The target is a TPM domain-containing protein from Bacteroidota, possibly a single domain of it.

Target sequence: MKLFSKLKSDFFSAKEQEEIKEAIRHAEKKTSGEIRIFIDHHEDVLGPLEKAEIVFYHLKMEATVHRNAVLIYIALKNKTFALYGDQGIHERVGLSYWNRLCDDLGKHFREDYMRDGLIQCINELGIALSEHFPYECDDKNELPEDIIFGHDAIK

Starting minibinder sequence: MRREERLVAVIRTRRGLRAFLVRDDGSVVESRPVADRAAAEAALEAMGAELRENGIPPRRVNGLDRPRVLIYADSNGRREVAERQ

In silico complex, binder last:
């Protein structure tokens, strides 16, 4: 079983990267929540849980007012991924929600529908975030300067 | 131009508490064990002081003081689920 086809710094094409970035913009449109994707192409002995937590802090995702940031972490060389939800969103959606997202995302990855799987996951997160954390006036000043979309593979 | 802060973080791992120094690209430069919660702040201070001596402003995160976070990972069809305090 293979999670990814080939490991390269340009894992997604430029078109695929733009589609994923647009999905994030759309999902964040009506929420104070933040969604980020980190594609890690470094080999590391850390498990995905530990590495995702480090990346979460590295991206300053712990700093949202409502604790509602979600990281989609993908380790290309280790062929693993993690969904890392902060306390605020986790308290609202519960463990079964994350399990369902991971099942769906994992199935898409195994079938080589990586872009589609990420976009579906992002869209579902956007629905939950907009329902539980609708955009508020005092959040506007943080959103433009605090949003980081993509990295190494999605610039 | 602003100097880039460097992350120093303590987190709970499967092998115990560890302090991490993280590079600008999110990769781990080094890590070391931390004996217990009481030692976490000392580890962050020591690593932060080294960064300041080299002109790099540290950003310290004590992950042991963070609320519960749900993590899910799937490696080659396997599943691991964690909730952390």
């Amino acid at each position: 079983m293979k999670l990814f086809s080939k490991l390269k710094s340009d894992f997604f094409s430029a078109k695929e990267q733009e589609e994923i970035k647009e999905a994030i913009r759309h999902a964040e449109k009506k929420t104070s929540g933040e969604i980020r994707i980190f594609i890690d192409h470094h080999e590391d002995v850390l498990g995905p849980l530990e590495k995702a937590e480090i990346v979460f802090y590295h991206l300053k995702m712990e700093a949202t007012v409502h604790r509602n940031a979600v990281l989609i972490y993908i380790a290309l060389k280790n062929k693993t991924f993690a969904l890392y939800g902060d306390q605020g969103i986790h308290e609202r959606v519960g463990l079964s929600y994350w399990n369902r997202l991971c099942d769906d995302l994992g199935k898409h990855f195994r079938e080589d529908y990586m872009r589609d799987g990420l976009i579906q996951c992002i869209n579902e997160l956007g629905i939950a975030l907009s329902e539980h954390f609708p955009y508020e006036c005092d959040d506007k000043n943080e959103l433009p300067e605090d949003i980081i979309f993509g990295h190494d593979a999605i610039k | 131009m602003r100097r880039e802060e460097r992350l120093v973080a303590v987190i709970r791992t499967r092998r115990g508490l560890r302090a991490f120094l993280v590079r600008d690209d999110g990769s781990v430069v080094e890590s070391r064990p931390v004996a217990d919660r009481a030692a976490a702040e000392a580890a962050l201070e020591a690593m932060g002081a080294e960064l300041r001596e080299n002109g790099i402003p540290p950003r310290r995160v004590n992950g042991l003081d963070r609320p519960r976070v749900l993590i899910y990972a799937d490696s080659n069809g396997r599943r691991e689920v964690a909730e952390r305090q």

All structures and outcomes here come from computational prediction rather than measurement, and real binding may differ.

## Design 1: A9I/Y72G/A73I

With the binder edits A9I/Y72G/A73I, the modelled interface improves. I9 packs against target Y57, which binder I11 releases. G72 gives up the tyrosine's packing on target C102, while I73 settles against target L3, F81 and C102.

Backbone pairing with target L83 passes from binder position 72 to I71, and pairing with target F81 from binder D74 to I73. The strand appears to slip by one residue, presenting both isoleucines to a largely hydrophobic surface. No edit can be credited alone, and all three enter the working design.

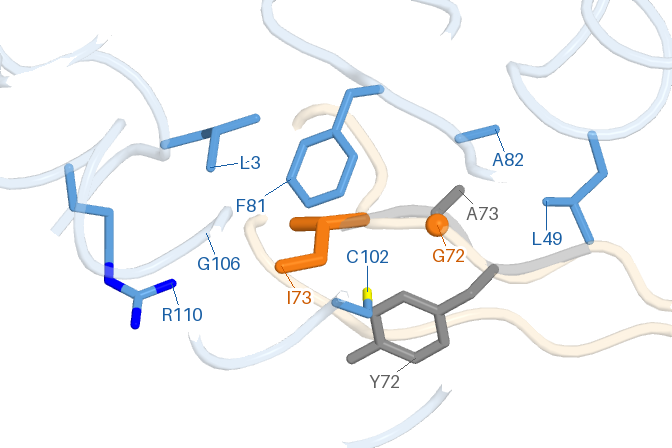
A73I and Y72G near target L3, F81 and C102, with old side chains gray, new ones orange and target residues blue. Dashes in these pictures mark polar contacts in a single prediction; the text counts only contacts that most of the models share.

## Design 2: R59D/A82S

R59D/A82S sharply reduces predicted binding. Binder R59 hydrogen-bonds to the backbone of target Y57 and H58 and forms a salt bridge with target E62. Aspartate trades these for a salt bridge with target K60, while position 82 remains peripheral. The arginine's network probably outweighs its proximity to the like charge of K60.

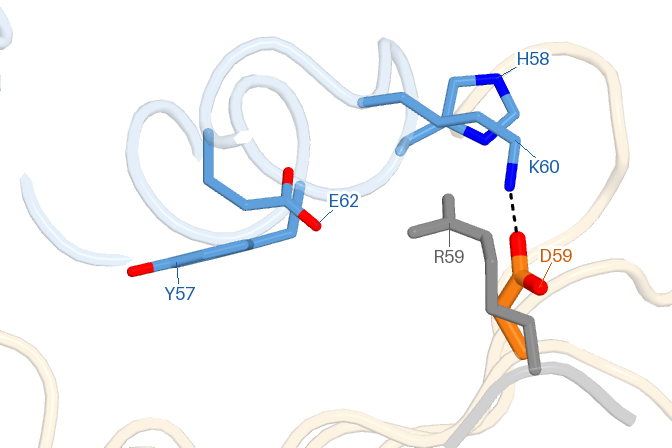
R59D beside target Y57, H58, K60 and E62.

## Design 3: L7A/E80K

Predicted affinity decreases steeply with L7A/E80K. Alanine is too short to keep the packing of binder L7 on target Y57 and H58. K80 still lies against target L49 and adds a salt bridge to target E53, but the binder shifts. The added charge pair apparently cannot offset the lost packing and altered pose.

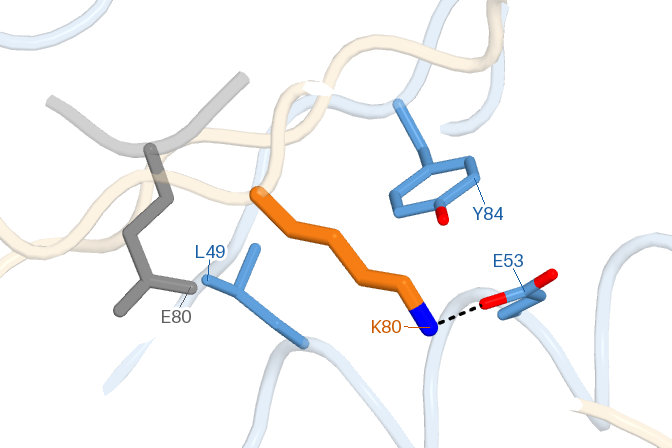
E80K near target L49, E53 and Y84, with the old binder overlaid on the new pose.

## Design 4: F20T/P67H

The pair F20T/P67H is predicted to be very damaging. The ring of binder F20 covers target L46 and I54, whereas threonine only grazes I54. In a binder loop, H67 keeps contact with target Q87 and adds a backbone hydrogen bond to it. Uncovering the hydrophobic patch is the likelier cost.

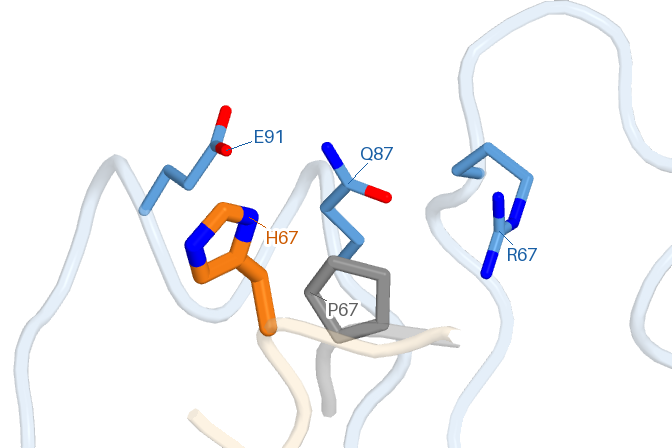
P67H beside target R67, Q87 and E91.

## Design 5: F20L/R23N/I71K

Under F20L/R23N/I71K, the modelled interface deteriorates. Binder L20 keeps target I54 but loses L46, and position 23 stays marginal. Binder I71 pairs with the backbone of target L83 and packs among L83, W98, N99 and C102. In a shifted pose, lysine leaves this site for target L49, Y84 and a salt bridge with E53, suggesting that the site disfavors charge.

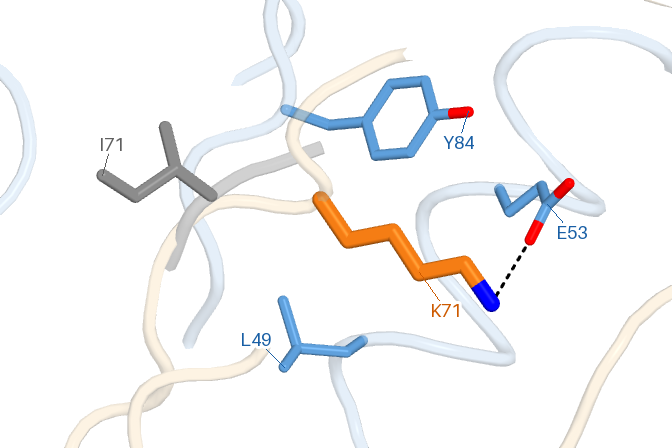
I71K near target L49, E53 and Y84, with the old binder overlaid on the new pose.

## Design 6: I11L/F20Y

Predicted affinity increases with I11L/F20Y. Binder Y20 retains ring packing on target I54, and now packs against and hydrogen-bonds to target E50. Binder L11 contacts only target E53, releasing E50 and I54, and binder R14 loses its backbone bond to E50. Binder V28 moves onto target L46 and I54.

Tyrosine plausibly suits this boundary between hydrophobic and acidic surface, although the leucine may also contribute. Both edits join the working design.

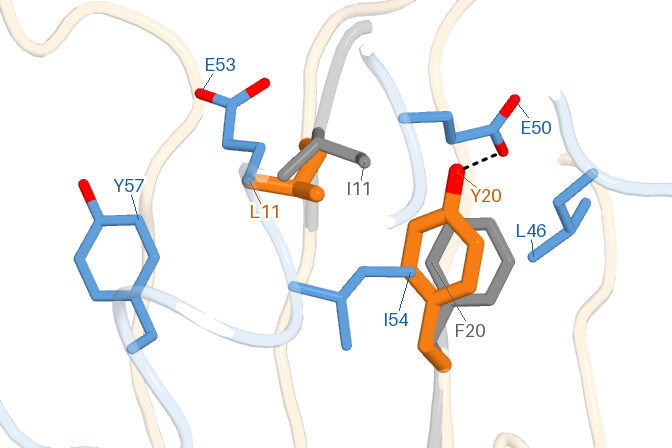
I11L and F20Y among target L46, E50, E53, I54 and Y57.

## Design 7: Y20L/D25Q/P67N

Y20L/D25Q/P67N reduces predicted binding. Binder L20 touches target I54 but cannot hydrogen-bond to E50 as tyrosine does. Q25 exchanges a hydrogen bond to target H42 for a backbone bond to H58, and N67 exchanges a backbone bond to target R67 for one to Q87. With these loop bonds replaced, the missing tyrosine is a reasonable suspect.

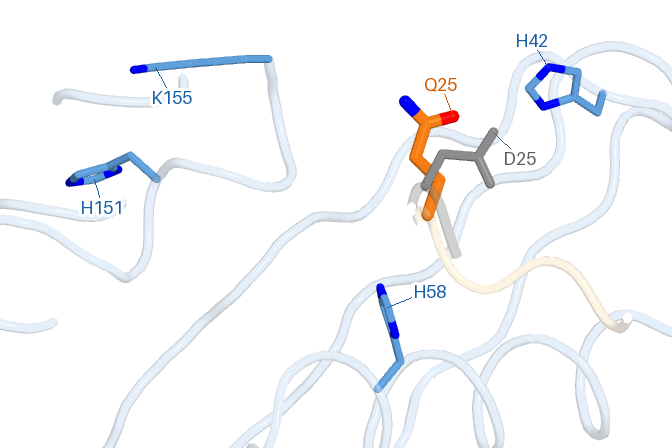
D25Q near target H42, H58 and H151.

## Design 8: R66D/V69T/I71S

The modelled interface deteriorates greatly with R66D/V69T/I71S. Binder R66 packs on target Y57, E62 and R67, bonds to the E62 backbone and forms a salt bridge with D86. Aspartate instead bonds to Y57 and pairs with the charge of R67.

As the pose shifts, binder T69 and S71 find new polar partners, but both positions lose target W98. Small polar side chains seem poor substitutes for hydrophobic ones on this strand.

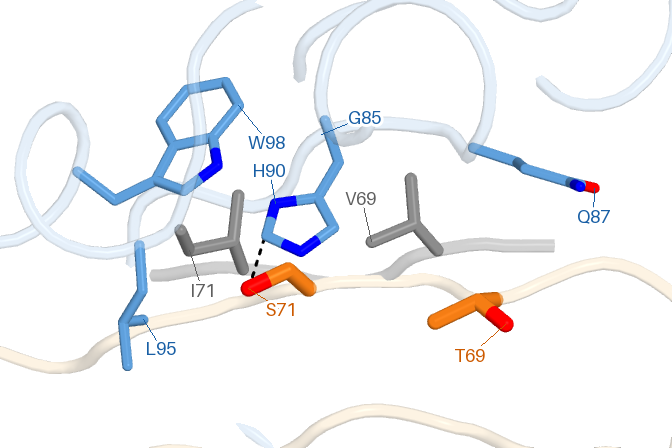
I71S and V69T near target G85, Q87, H90 and W98, with the old binder overlaid on the new pose.

## Design 9: I71F/I73L

I71F/I73L causes a large decrease in predicted affinity. Both binder positions keep their backbone pairing. However, F71 packs toward target H90, L95 and W98 and away from N99 and C102, while L73 holds target F81 but loses L3 and C102. Hydrophobicity alone appears insufficient, and isoleucine's shape and preference for strands may both matter.

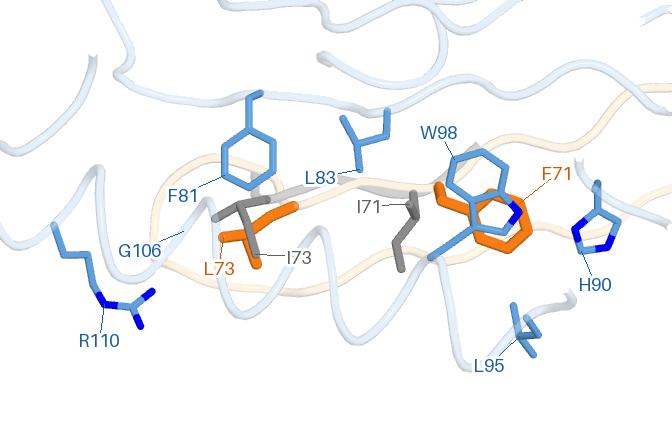
I71F and I73L near target F81, L83, H90, L95 and W98.

## Design 10: I9V/R66Y/D74N

Predicted binding is greatly reduced by I9V/R66Y/D74N. Binder V9 still packs on target Y57, and position 74 remains at the margin. Y66 lies against target Y57 and R67 but lacks the arginine's bonds to E62 and D86. That loss may explain the result, along with a broken salt bridge between binder E5 and target K60.

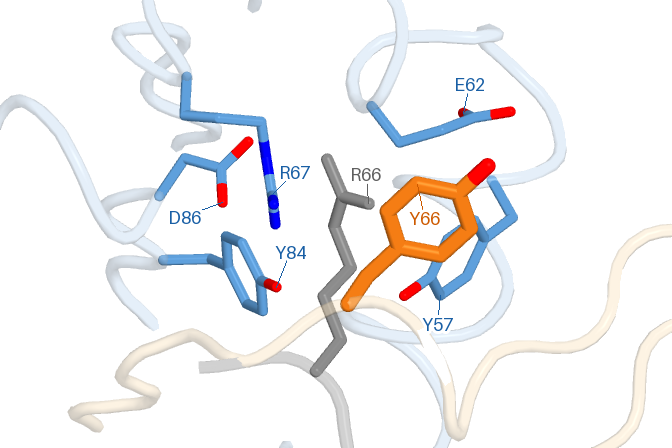
R66Y among target Y57, E62, R67 and D86.

## Design 11: Y20G/V61E/D74Q

The combination Y20G/V61E/D74Q is predicted to be severely damaging. Glycine removes the contacts of binder Y20 with target E50 and I54. Binder E61 gains a salt bridge to target K60 at the expense of packing on Y57, and Q74 only brushes the target. The binder adopts a different pose, perhaps because it has lost its hold on this target helix.

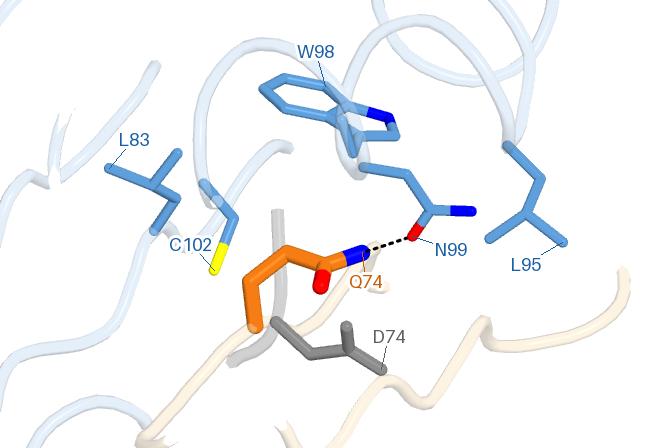
D74Q near target L83, W98 and C102, with the old binder overlaid on the new pose.

## Design 12: D24Q/E83Q

With D24Q/E83Q, predicted affinity falls a long way. Binder position 24 keeps its backbone bond to target H58, but Q83 loses the glutamate's hydrogen bond and packing with target H90. Binder R66 also loses its salt bridge to target D86. Carboxylate may be the better partner for H90, though either edit could have unsettled the binder.

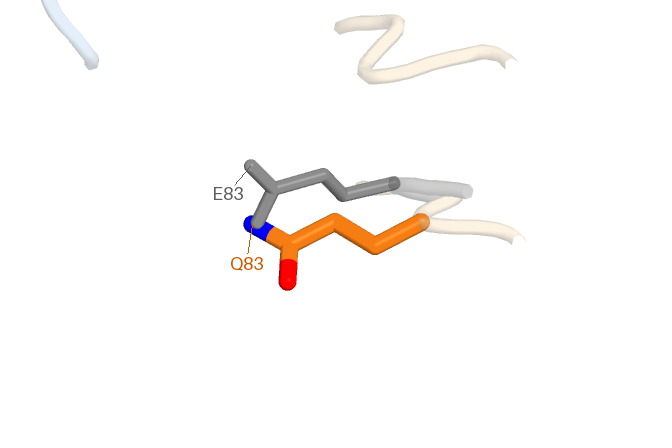
E83Q, with the old binder overlaid on the new pose and no target residue close enough to draw.

## Design 13: I71M/A82L

The modelled interface deteriorates with I71M/A82L. Binder M71 preserves backbone pairing and contact with target W98, N99 and C102, but trades packing on L83 for L95. L82 stays peripheral, and binder E83 stops packing on target H90. These small contact changes do not clearly explain the result, though methionine's flexibility may carry a cost.

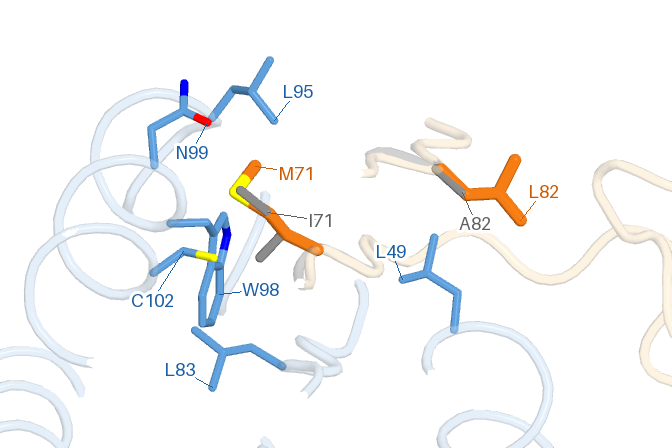
I71M and A82L near target L49, L83, L95, W98 and C102.

## Design 14: R66K/I73V

R66K/I73V is predicted to be highly damaging, although both edits are conservative. Binder K66 keeps the positive charge, yet only skims target Y57 and loses E62 and D86. The shorter V73 loses backbone pairing with target F81 and scarcely reaches F81 or C102. Arginine's guanidinium group and isoleucine's extra carbon may both be important.

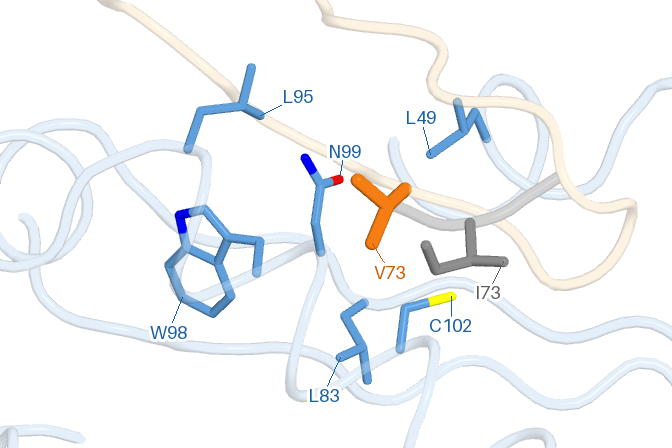
I73V near target L83, W98 and C102, with the old binder overlaid on the new pose.

## Design 15: R23H/R68I/A82N

Predicted affinity decreases with R23H/R68I/A82N. Binder positions 23 and 82 make little contact before or after. I68 preserves packing on target Y84 but cannot form the arginine's salt bridge with target E53. This is the most evident loss, although binder E83 also stops packing on target H90.

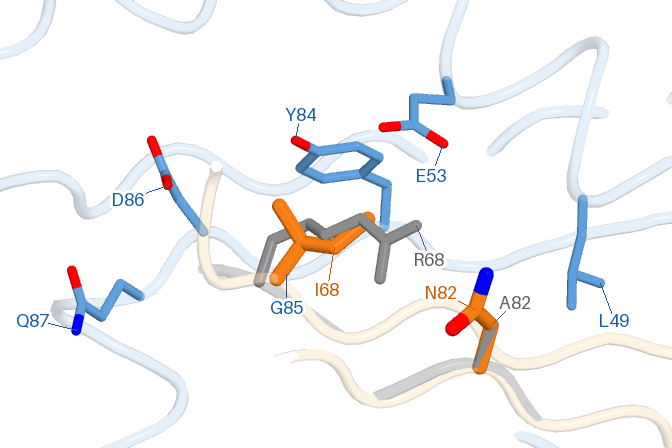
R68I and A82N near target L49, E53 and Y84.

## Design 16: R15Q/R66H/R68P

R15Q/R66H/R68P leaves predicted binding much reduced. Binder Q15 loses a salt bridge to target E50, H66 loses the network around target E62 and D86, and P68 leaves target E53 and Y84 for R67. Stripping positive charge from an acidic interface probably hurts, and proline may also distort the binder strand.

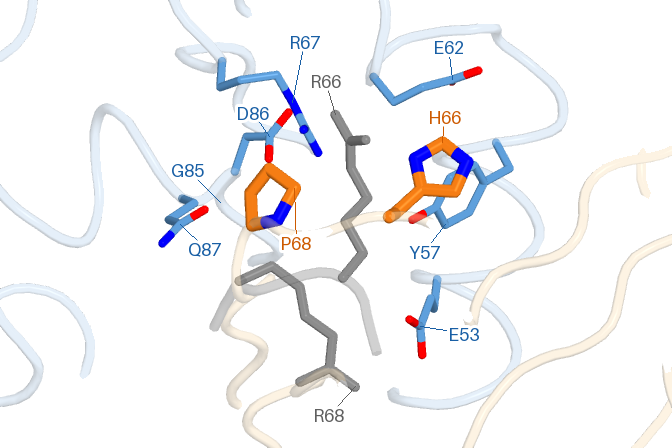
R66H and R68P near target E53, E62, R67 and D86.

## Design 17: G63I/R66H/L70Y

The modelled interface deteriorates markedly with G63I/R66H/L70Y. Binder I63 adds no substantial contact, and H66 makes no lasting one. Y70 gains a hydrogen bond to target E53 but loses the leucine's packing on L49. The pose shifts and binder R68 loses its salt bridge to E53, so the new bond seems poor compensation.

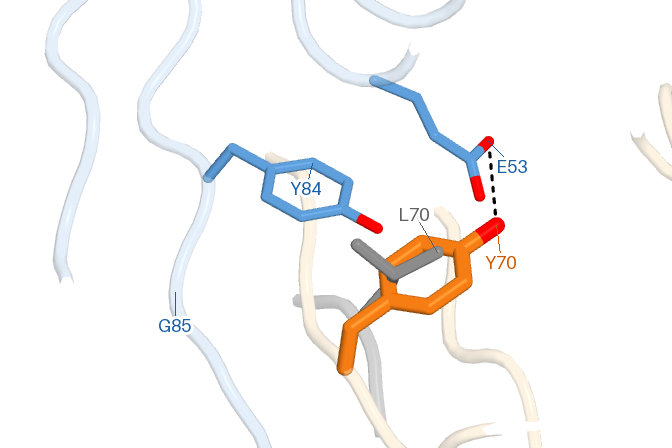
L70Y near target E53, Y84 and G85, with the old binder overlaid on the new pose.

## What the predictions favor

The best overall is design 6, which carries A9I/I11L/F20Y/Y72G/A73I. Its interface is modelled with confidence, and its predicted binding is much improved over the start.

Final sequence: MRREERLVIVLRTRRGLRAYLVRDDGSVVESRPVADRAAAEAALEAMGAELRENGIPPRRVNGLDRPRVLIGIDSNGRREVAERQ

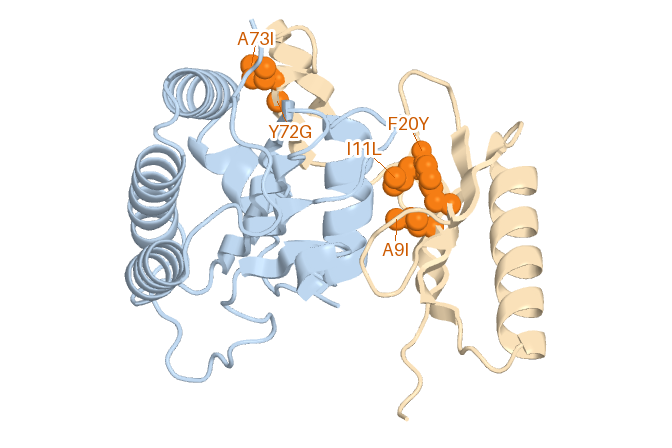
The final complex, with the target pale blue, the binder pale orange and side chains that differ from the start as orange spheres.

The predictions favor a binder strand that pairs with the backbone of target F81, L83 and G85. Valine at binder position 69 and isoleucines at 71 and 73 cover the surface around target F81, W98 and C102. Along the neighboring target helix, hydrophobic side chains at binder 7, 9 and 61 meet Y57, while tyrosine at 20 both packs on I54 and bonds to E50.

Around this packing, the models prefer arginines at binder 15, 59, 66 and 68, facing target E50, E62, D86 and E53 respectively, and glutamate at binder 83 facing target H90.

Because the edits come in groups, individual preferences remain inferences. The predictions argue against shrinking binder L7 or Y20, replacing the interface arginines, changing the shape or polarity of I71 and I73, and giving up established packing for an isolated salt bridge.